# Side-chain replacements in an antibody Fv against a viral tail protein

The starting design is an antibody Fv, numbered sequentially along each chain, set against a tail protein from a viral metagenome.

Target: MVKSVERRYGWETTSFRNKEGVLHNTRGPAIKTDYGGGQWDRTWYASGLRHRAGGPAEENSDGRQWWYTHGKLHRTDGPAVTFPEGNAVGHQFWIDGVPYTKEAFDLQAALMNLQIA

Starting design: VH: DVQLQESGPSLVKPSQTLSLTCSVTGDYIGSPPWSWIRKFPGNRLEYMGYVVSKKNKYYNPSLKSRISITRDTSKNQYYLDLNSVTTEDTATYYCANFFLEYWGQGTLVTVSA VL: DIVLTQSPATLSVTPGNSVSLSCRASQSVGKYLHWYQQKSHESPRLLIKYASTLESGIPSRFSGSGSGTDFTLSINSVETEDFGMYFCQQDETENMTFGGGTKLEIK

Backbone model:
């Protein structure tokens, strides 16, 4: 509930914290920095843990996207870690903090995304 | 895990350009900023500068006419060029993220005739 | 440049005793003062950020205090693995600077 704005280096960082003093925002990123020149990054938190439903919990202006649920890298419908420019390491697949090969991910994600027979 | 590794020559002659590469794994180098630091004999540390983008950089004023920090996001690498070196530039060079939480192992560069 | 002056330059201690290391800034850096450990042939390791926040994975025997110009790193009950160099660093401005270091050595 507490908003803070900090200006250093010509950058502007906005943060939101709950009563316990940890990063928290249910309506948007809990921390974001504007570096100027069209460069920025944003991170979503719920009660001090990186978390965002339906989108990446870390993203930047260049298209870096990292998906977290309750503090753990997690995504069942695609790679939890993506790099915008075809990084040589490639995208990474994570479910509940556990890394997977593409092949193992496809099997595990299919099993986890089944809900009703 | 974020990992950084410096690479480049260990010996450079005076008046030449010192050129180093930082290779980053486990994170994307575009944003936030990525830094270069050096440690002289005698344990003195000097912050050299950072790069965010082509237009968004910082260089230590003591080095500004000689230093260039650049990046290649397709290789996930960023670079240090230090022109017109002297023996005073002999140091261990480190790459690090902006908040200096993750450091490379360091590479000793000796400037000697 | 903001000059960080660390004292003492060398501190000899018997394991099990507690120590305090000083860092004084030439002008206020607010809370933007950080502490690092560097052992021989290793890279610096962040211990304390923002004067007093313990970095994840750092033992609780380390603590930091101070604001403005006077800062202290405390090690309660020094262990043999704690010997090495300690540096303070400020990032109040992007012209970041480091202290000259304190060497912690076995007595």
């Amino acid at each position: 509930m507490v908003k803070s704005v900090e200006r250093r280096y010509g950058w502007e960082t906005t943060s939101f914290r709950n009563k316990e003093g940890v990063l928290h925002n249910t309506r948007g990123p809990a921390i974001k920095t504007d570096y100027g020149g069209g460069q920025w990054d944003r991170t979503w938190y719920a009660s001090g843990l990186r978390h965002r439903a339906g989108g990446p919990a870390e993203e930047n202006s260049d298209g870096r996207q990292w998906w977290y649920t309750h503090g753990k890298l997690h995504r069942t419908d695609g790679p939890a870690v993506t790099f915008p420019e075809g990084n040589a390491v490639g995208h990474q697949f994570w479910i509940d903090g556990v890394p997977y090969t593409k092949e193992a991910f496809d099997l595990q994600a299919a099993l986890m995304n089944l809900q009703i027979a | 895990d974020v990992q950084l590794q410096e690479s480049g020559p260990s010996l450079v002659k005076p008046s030449q350009t010192l050129s180093l590469t930082c290779s980053v794994t486990g994170d994307y180098i575009g944003s936030p900023p990525w830094s270069w630091i050096r440690k002289f004999p005698g344990n003195r540390l000097e912050y050299m500068g950072y790069v965010v983008s082509k237009k968004n950089k910082y260089y230590n004023p003591s080095l500004k006419s000689r230093i260039s920090i650049t990046r290649d996001t397709s290789k996930n690498q960023y670079y240090l060029d230090l022109n017109s070196v002297t023996t005073e530039d002999t140091a261990t060079y480190y790459c690090a993220n902006f908040f200096l939480e993750y450091w490379g192992q360091g590479t000793l560069v000796t400037v000697s005739a | 440049d903001i000059v960080l002056t660390q004292s003492p330059a060398t501190l000899s201690v018997t394991p099990g005793n507690s120590v305090s290391l000083s860092c004084r800034a030439s002008q206020s850096v607010g809370k933007y003062l950080h502490w690092y450990q560097q052992k021989s042939h290793e890279s610096p390791r962040l211990l304390i950020k923002y004067a007093s926040t313990l970095e994840s994975g750092i033992p609780s025997r380390f603590s930091g205090s101070g604001s403005g110009t006077d800062f202290t790193l405390s090690i309660n009950s020094v262990e043999t693995e704690d010997f090495g160099m300690y540096f303070c660093q400020q990032d109040e401005t992007e012209n970041m600077t480091f202290g000259g270091g304190t060497k912690l050595e076995i007595k």

Every structure and binding effect here is computed, not measured.

Heavy-chain CDR-H1 spans the target from R64 and F83 to W11 and Y35, with heavy-chain D27 forming a salt bridge to R64. CDR-H2 meets target W11, Y35 and Q39, while heavy-chain F98 in CDR-H3 rests against target Y9 and W11. The light chain covers target E6, R8 and Y9. This design is the first baseline, the best so far, on which replacements are made.

## Heavy-chain Y28L + S53D

Heavy-chain Y28 lies against target D62, R64, F83 and P84, and heavy-chain S53 against Q39. In this variant, the binder's predicted hold is about unchanged, and the baseline stays.

The leucine only grazes target W66, Y68 and Q92, while the aspartate keeps the Q39 contact. A new hydrogen bond from heavy-chain N76 to target R64 may offset the missing ring.

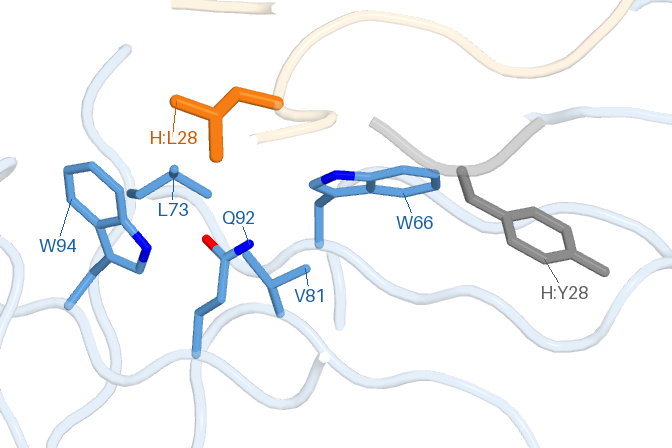
Heavy-chain Y28L near target W66, L73 and W94, with the old binder laid onto the new pose (old side chain gray, new orange, target blue). Each close-up shows one of several predicted models, with close polar atoms joined by dashes; the discussion ignores those that don't recur across predictions.

## Heavy-chain P33I + V52I + light-chain M96D

Heavy-chain P33 contacts target W11 and Y35, heavy-chain V52 contacts Q39, and light-chain M96 brushes Y9. Scoring the trio suggests far poorer binding, so it is dropped.

No reliable pose emerges. Losing the proline's rigidity or placing a charge near the junction of the two chains could be costly, but the effects cannot be separated.

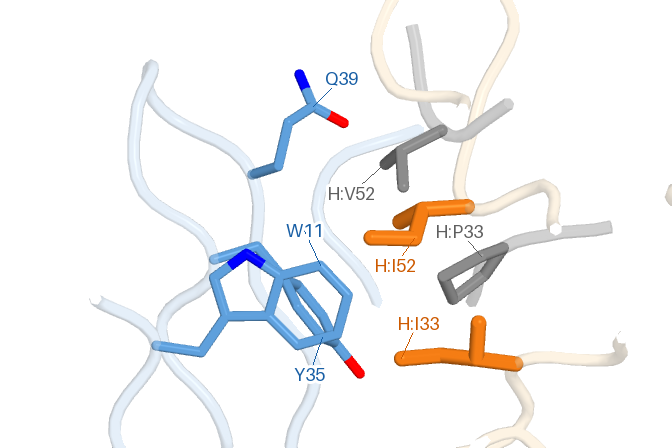
Heavy-chain P33I and V52I with target W11, Y35 and Q39.

## Heavy-chain G26Y + Y28D + light-chain Y32R

Heavy-chain G26 skims target W66, and heavy-chain Y28 covers the patch around F83. Light-chain Y32 hydrogen-bonds to target E6 and leans on R8. With these replacements included, the binder is expected to fall far short of the baseline, which stands.

The placement is too uncertain to read. Two contacting rings are gone, and the new arginine might repel target R8.

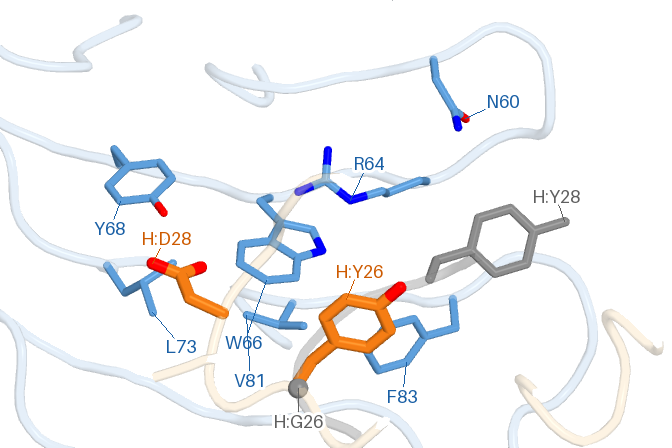
Heavy-chain Y28D and G26Y laid onto the earlier pose, near target R64, W66 and F83.

## Heavy-chain P32L + F98T

Heavy-chain P32 makes slight contact with target Y35 and D41, and heavy-chain F98 sits against Y9 and W11. With this pair, the modelled hold loosens, and neither is kept.

There is no dependable pose. Threonine probably cannot cover two aromatic residues as phenylalanine does, though the proline may also matter.

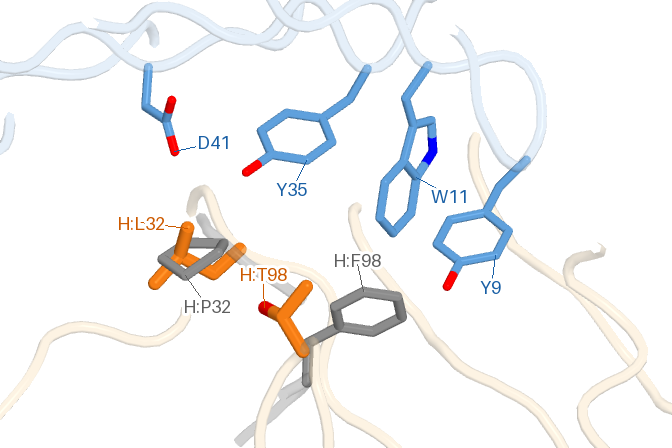
Heavy-chain F98T and P32L with target Y9, W11, Y35 and D41.

## Heavy-chain P32A + light-chain D91N

Heavy-chain P32 lies at the edge of target Y35 and D41. Light-chain D91, in CDR-L3, has a salt bridge to target R8 and backbone hydrogen bonds to R8 and Y9. The variant is predicted to perform far worse than the baseline and is set aside.

Its position is again unresolved. Asparagine lacks the charge for that salt bridge, and alanine may relax CDR-H1.

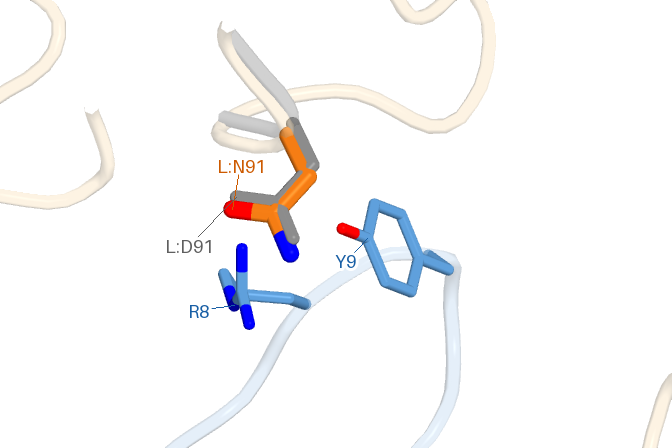
Light-chain D91N laid onto the earlier pose, beside target R8 and Y9.

## Heavy-chain D27P

Heavy-chain D27 pairs its charge with target R64. In this model, D27P appears to leave the binder better at binding, and it becomes the baseline.

The proline settles against target L73 and W94. Target R64 finds hydrogen-bond partners in heavy-chain N76 and the backbone of heavy-chain T73, and heavy-chain S31 bonds to target N60. A compact nonpolar ring seems worth more than the exposed salt bridge, and it may also steady the loop.

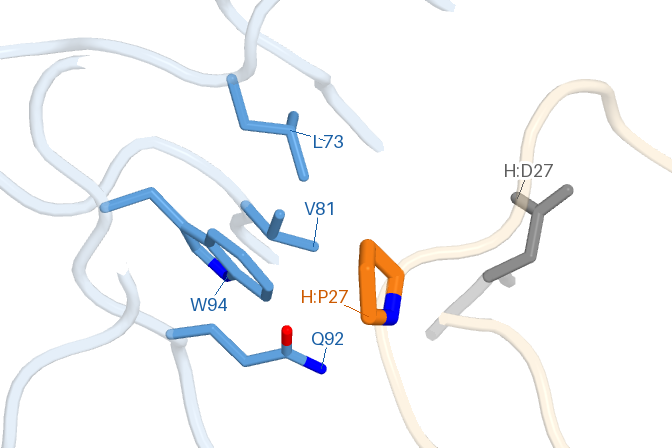
Heavy-chain D27P near target L73, Q92 and W94, with the old binder laid onto the new pose.

## Heavy-chain P27F

Heavy-chain P27 now rests on target L73 and W94. In the P27F variant, the computed hold is weaker, so proline stays.

Phenylalanine only glances off target R50 and W66. Heavy-chain Y28 gains contact with target R64 and F83, but heavy-chain P32 loses its backbone hydrogen bond to target Y35. Being nonpolar is apparently not enough here; size or backbone shape probably counts too.

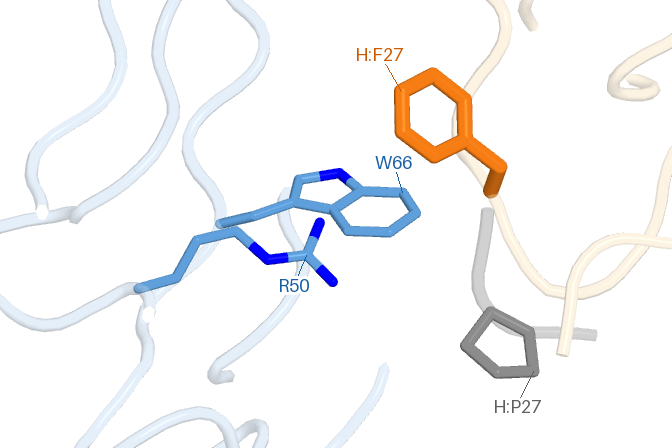
Heavy-chain P27F near target R50 and W66, with the old binder laid onto the new pose.

## Heavy-chain Y28R + P32T + light-chain T93K

In this baseline, heavy-chain Y28 brushes target W66, the heavy-chain P32 backbone bonds to Y35, and light-chain T93 skims Y9. Scoring these replacements suggests much poorer binding, and they are discarded.

No trustworthy pose results. Positive charges near target R64 and R8 might be unwelcome, as might a looser CDR-H1.

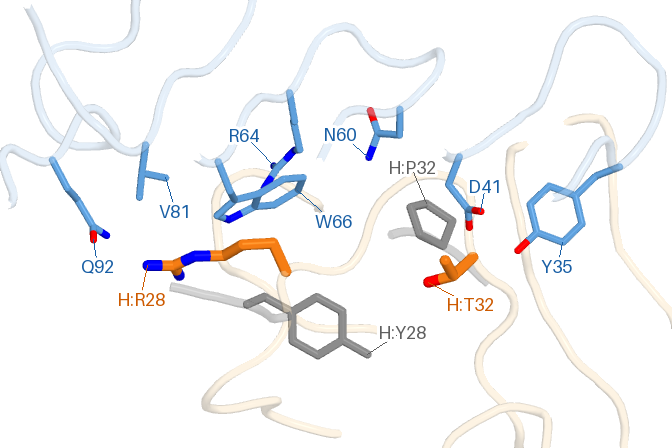
Heavy-chain Y28R and P32T with target Y35, D41, R64 and W66.

## Heavy-chain P32K + N56E

Heavy-chain P32 and N56 both hydrogen-bond to target Y35, the latter to its backbone. As long as this pair is included, the binder is predicted to underperform the baseline, which is retained.

The lysine forms a salt bridge with target D41, and the glutamate lies over G36 and G37. However, the pose shifts and heavy-chain P27 leaves target W94, which may outweigh the new charge pair.

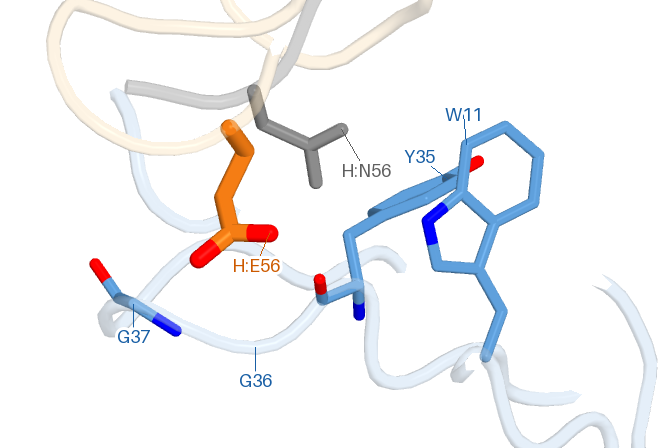
Heavy-chain N56E with target W11, Y35, G36 and G37.

## Heavy-chain P27D + S31G + light-chain T93D

Heavy-chain P27 contacts target L73 and W94, heavy-chain S31 touches D41 and bonds to N60, and light-chain T93 grazes Y9. With these replacements, the predicted hold loosens sharply, and the baseline remains.

Heavy-chain D27 recovers the salt bridge to target R64 and meets W66, while light-chain D93 still only grazes Y9. Glycine cannot make serine's side-chain bond, and backbone bonds to target Y35 and R64 vanish. These losses plausibly add to that of the proline.

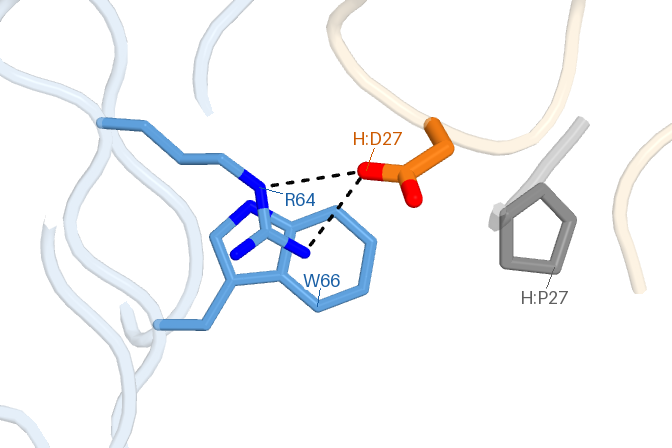
Heavy-chain P27D near target R64 and W66, with the old binder laid onto the new pose.

## Heavy-chain G26F + V52I + N56E

Heavy-chain G26 has a backbone hydrogen bond to target Q92, heavy-chain V52 touches Y35 and Q39, and heavy-chain N56 bonds to the Y35 backbone. Against the target, this variant is predicted to outperform the baseline, and all three replacements carry forward.

Phenylalanine spreads over target Q92, W94 and P99, isoleucine extends to W11, and glutamate rests on G36. More buried nonpolar surface is a likely reason, though no single replacement can claim the gain. Both V52I and N56E also appeared in losing combinations, so a group's result need not describe each member.

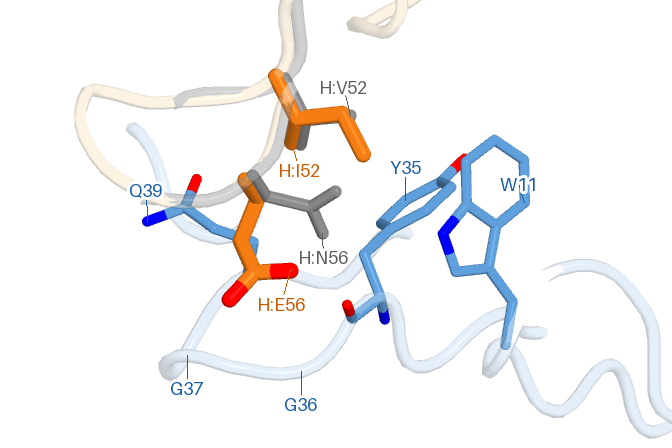
Heavy-chain V52I and N56E with target W11, Y35, G36, G37 and Q39.

## Heavy-chain P27D

Heavy-chain P27 sits against target W94, now alongside heavy-chain F26. In this model, P27D appears to leave the binder worse at binding, so it is not adopted.

The aspartate meets target W66 with no salt bridge, and heavy-chain F26 loses target Q92. Proline may therefore help to position its neighbour as well as making its own contact.

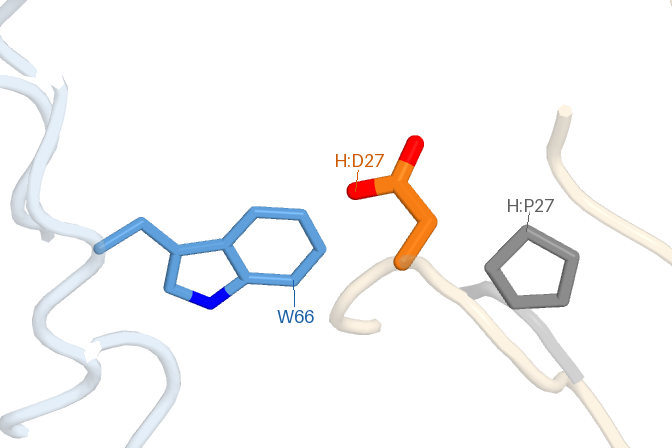
Heavy-chain P27D beside target W66, with the old binder laid onto the new pose.

## Heavy-chain P32T + S53G

Heavy-chain P32 lightly borders target Y35, D41, N60 and D62, and heavy-chain S53 contacts Q39. In this variant, the modelled hold is far weaker, and the baseline is kept.

Both new residues make only faint contact. The pose moves, parting heavy-chain P27 from target W94 and heavy-chain I52 from Q39. Removing a proline and adding a glycine may make both loops too flexible.

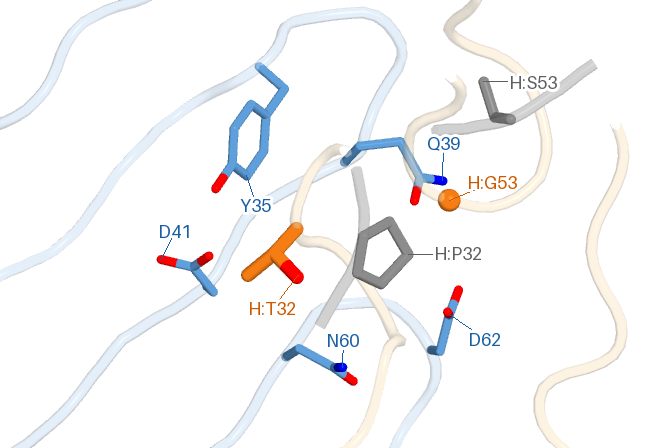
Heavy-chain P32T and S53G with target Y35, Q39, D41, N60 and D62.

## Heavy-chain Y28N + I29L + S53T

Heavy-chain Y28 now hydrogen-bonds to target R64 and W66 and lies against both and F83. Heavy-chain I29 skims target W66 and Y68, and heavy-chain S53 touches Q39. Scoring the combination suggests far poorer binding, so it goes no further.

Asparagine and leucine hardly reach the target, although threonine keeps Q39. Heavy-chain F26 also loses target Q92. Removing the well-engaged tyrosine is a plausible cause, but is not tested alone.

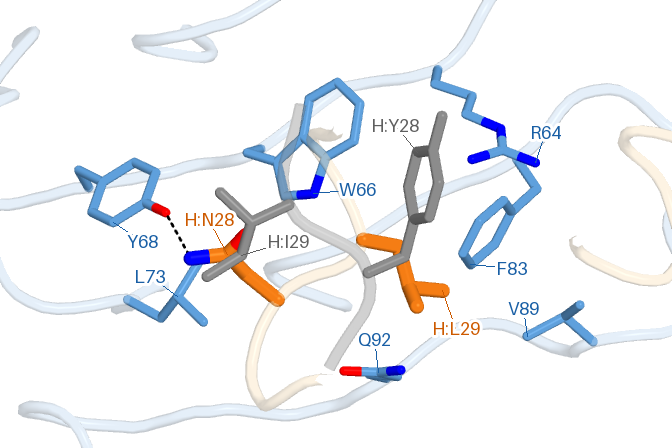
Heavy-chain Y28N and I29L with target R64, W66, Y68 and F83.

## Heavy-chain S31N + S53H + light-chain E94D

Heavy-chain S31 bonds to target N60, heavy-chain S53 touches Q39, and light-chain E94 rests on Y9. With these included, the binder is expected to trail the baseline by a wide margin, and none is kept.

Asparagine hydrogen-bonds to target D41, E58 and N60, histidine bonds to D41, and aspartate keeps Y9. Yet heavy-chain Y28, P33 and I52 lose target F83, Y35 and Q39, respectively. The larger polar side chains may gain their bonds at the expense of the surrounding fit.

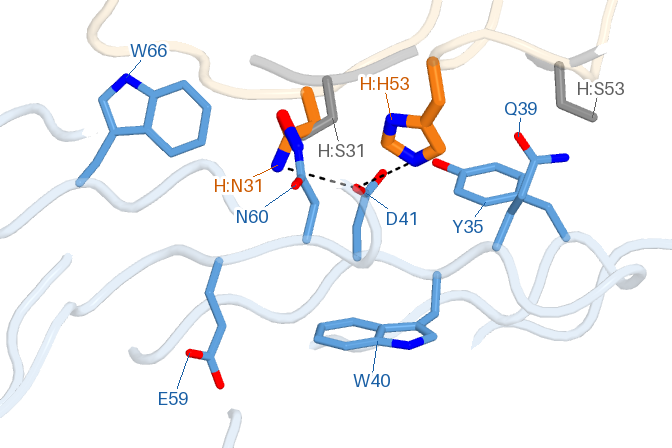
Heavy-chain S31N and S53H with target Y35, Q39, D41, N60 and W66.

## Heavy-chain I29T + F99P

Heavy-chain I29 only brushes target W66 and Y68, and heavy-chain F99 in CDR-H3 has no consistent target contact. With this pair, the predicted hold tightens, making it the new baseline.

Threonine fits against target W66, although heavy-chain T73 loses its backbone bond to target R64. Proline makes no steady contact, so any contribution is probably indirect, through loop shape. The contacts explain this gain only partly.

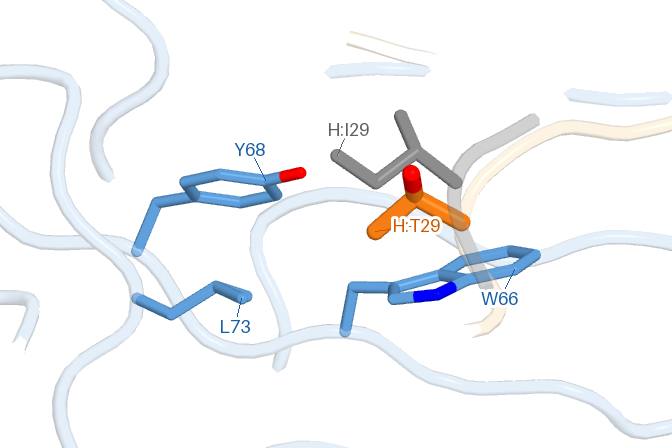
Heavy-chain I29T with target W66, Y68 and L73.

## Heavy-chain P33W + E56S + light-chain Y32Q

Heavy-chain P33 contacts target W11 and Y35, heavy-chain E56 covers G36 and G37, and light-chain Y32 leans on R8. This variant is computed to perform far worse than the baseline and is dropped.

Tryptophan keeps only target W11, serine bonds to the Y35 backbone, and glutamine keeps R8. Heavy-chain F26 leaves target W94 and P99, and heavy-chain P27 loses its backbone bond to Q92. The bulky indole may displace CDR-H1, though its effect is not isolated.

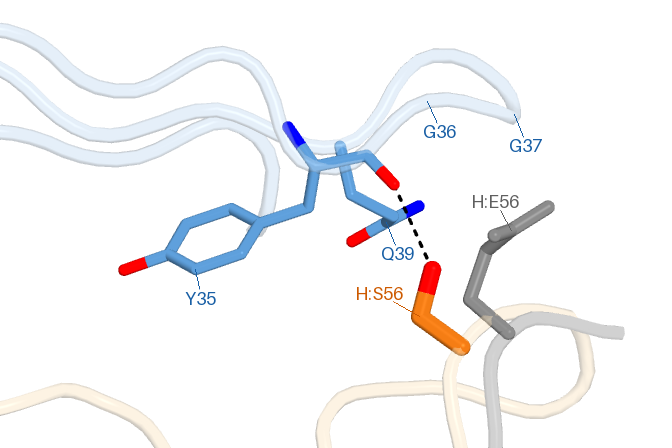
Heavy-chain E56S with target Y35, G36, G37 and Q39.

## The final design

The best design carries heavy-chain G26F + D27P + I29T + V52I + N56E + F99P, with the light chain unchanged. It is predicted to bind far better than the start, with a confidently modelled interface.

Final design: VH: DVQLQESGPSLVKPSQTLSLTCSVTFPYTGSPPWSWIRKFPGNRLEYMGYVISKKEKYYNPSLKSRISITRDTSKNQYYLDLNSVTTEDTATYYCANFPLEYWGQGTLVTVSA VL: DIVLTQSPATLSVTPGNSVSLSCRASQSVGKYLHWYQQKSHESPRLLIKYASTLESGIPSRFSGSGSGTDFTLSINSVETEDFGMYFCQQDETENMTFGGGTKLEIK

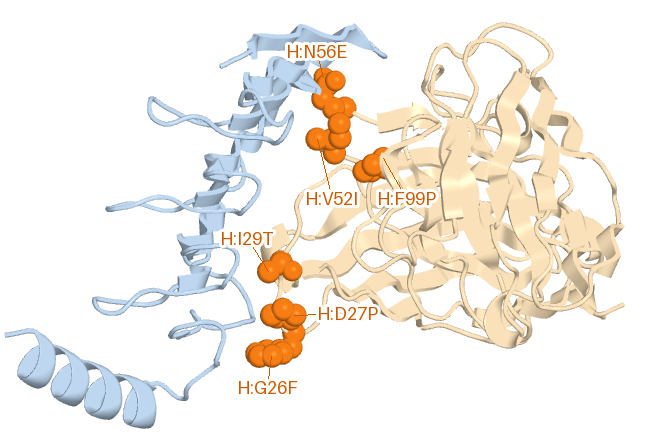
The whole final complex, with the target pale blue, the binder pale orange and side chains that differ from the start as orange spheres.

## What this target wants

The predictions favor nonpolar rings against target Q92, W94 and P99, supplied by heavy-chain F26 and P27. The proline has the clearest support, beating both aspartate and phenylalanine in single replacements. Beside it, heavy-chain Y28 covers target F83 and V89 and makes backbone bonds to R64 and W66, while the small heavy-chain T29 meets W66. Leucine at 28 was tolerated in one early pair.

Around target Y9, W11 and Y35, the favored side chains are nonpolar or aromatic: heavy-chain P33, Y50, I52 and F98. Small polar residues at heavy-chain 31 and 53 suit target N60 and Q39, and heavy-chain E56 lies over G36 and G37. Salt bridges from light-chain D91 to target R8 and heavy-chain R71 to target D62 are present in both the starting and final designs, and neighbouring heavy-chain framework residues bond to target N87 and A88.

The predictions argue against replacing heavy-chain P32 or P33, making heavy-chain 28 charged or small and polar, or removing the light-chain Y32 ring or D91 charge, although all this evidence comes from combined replacements. Extra hydrogen bonds or salt bridges are not favored when they come with a loss of close fit along CDR-H1.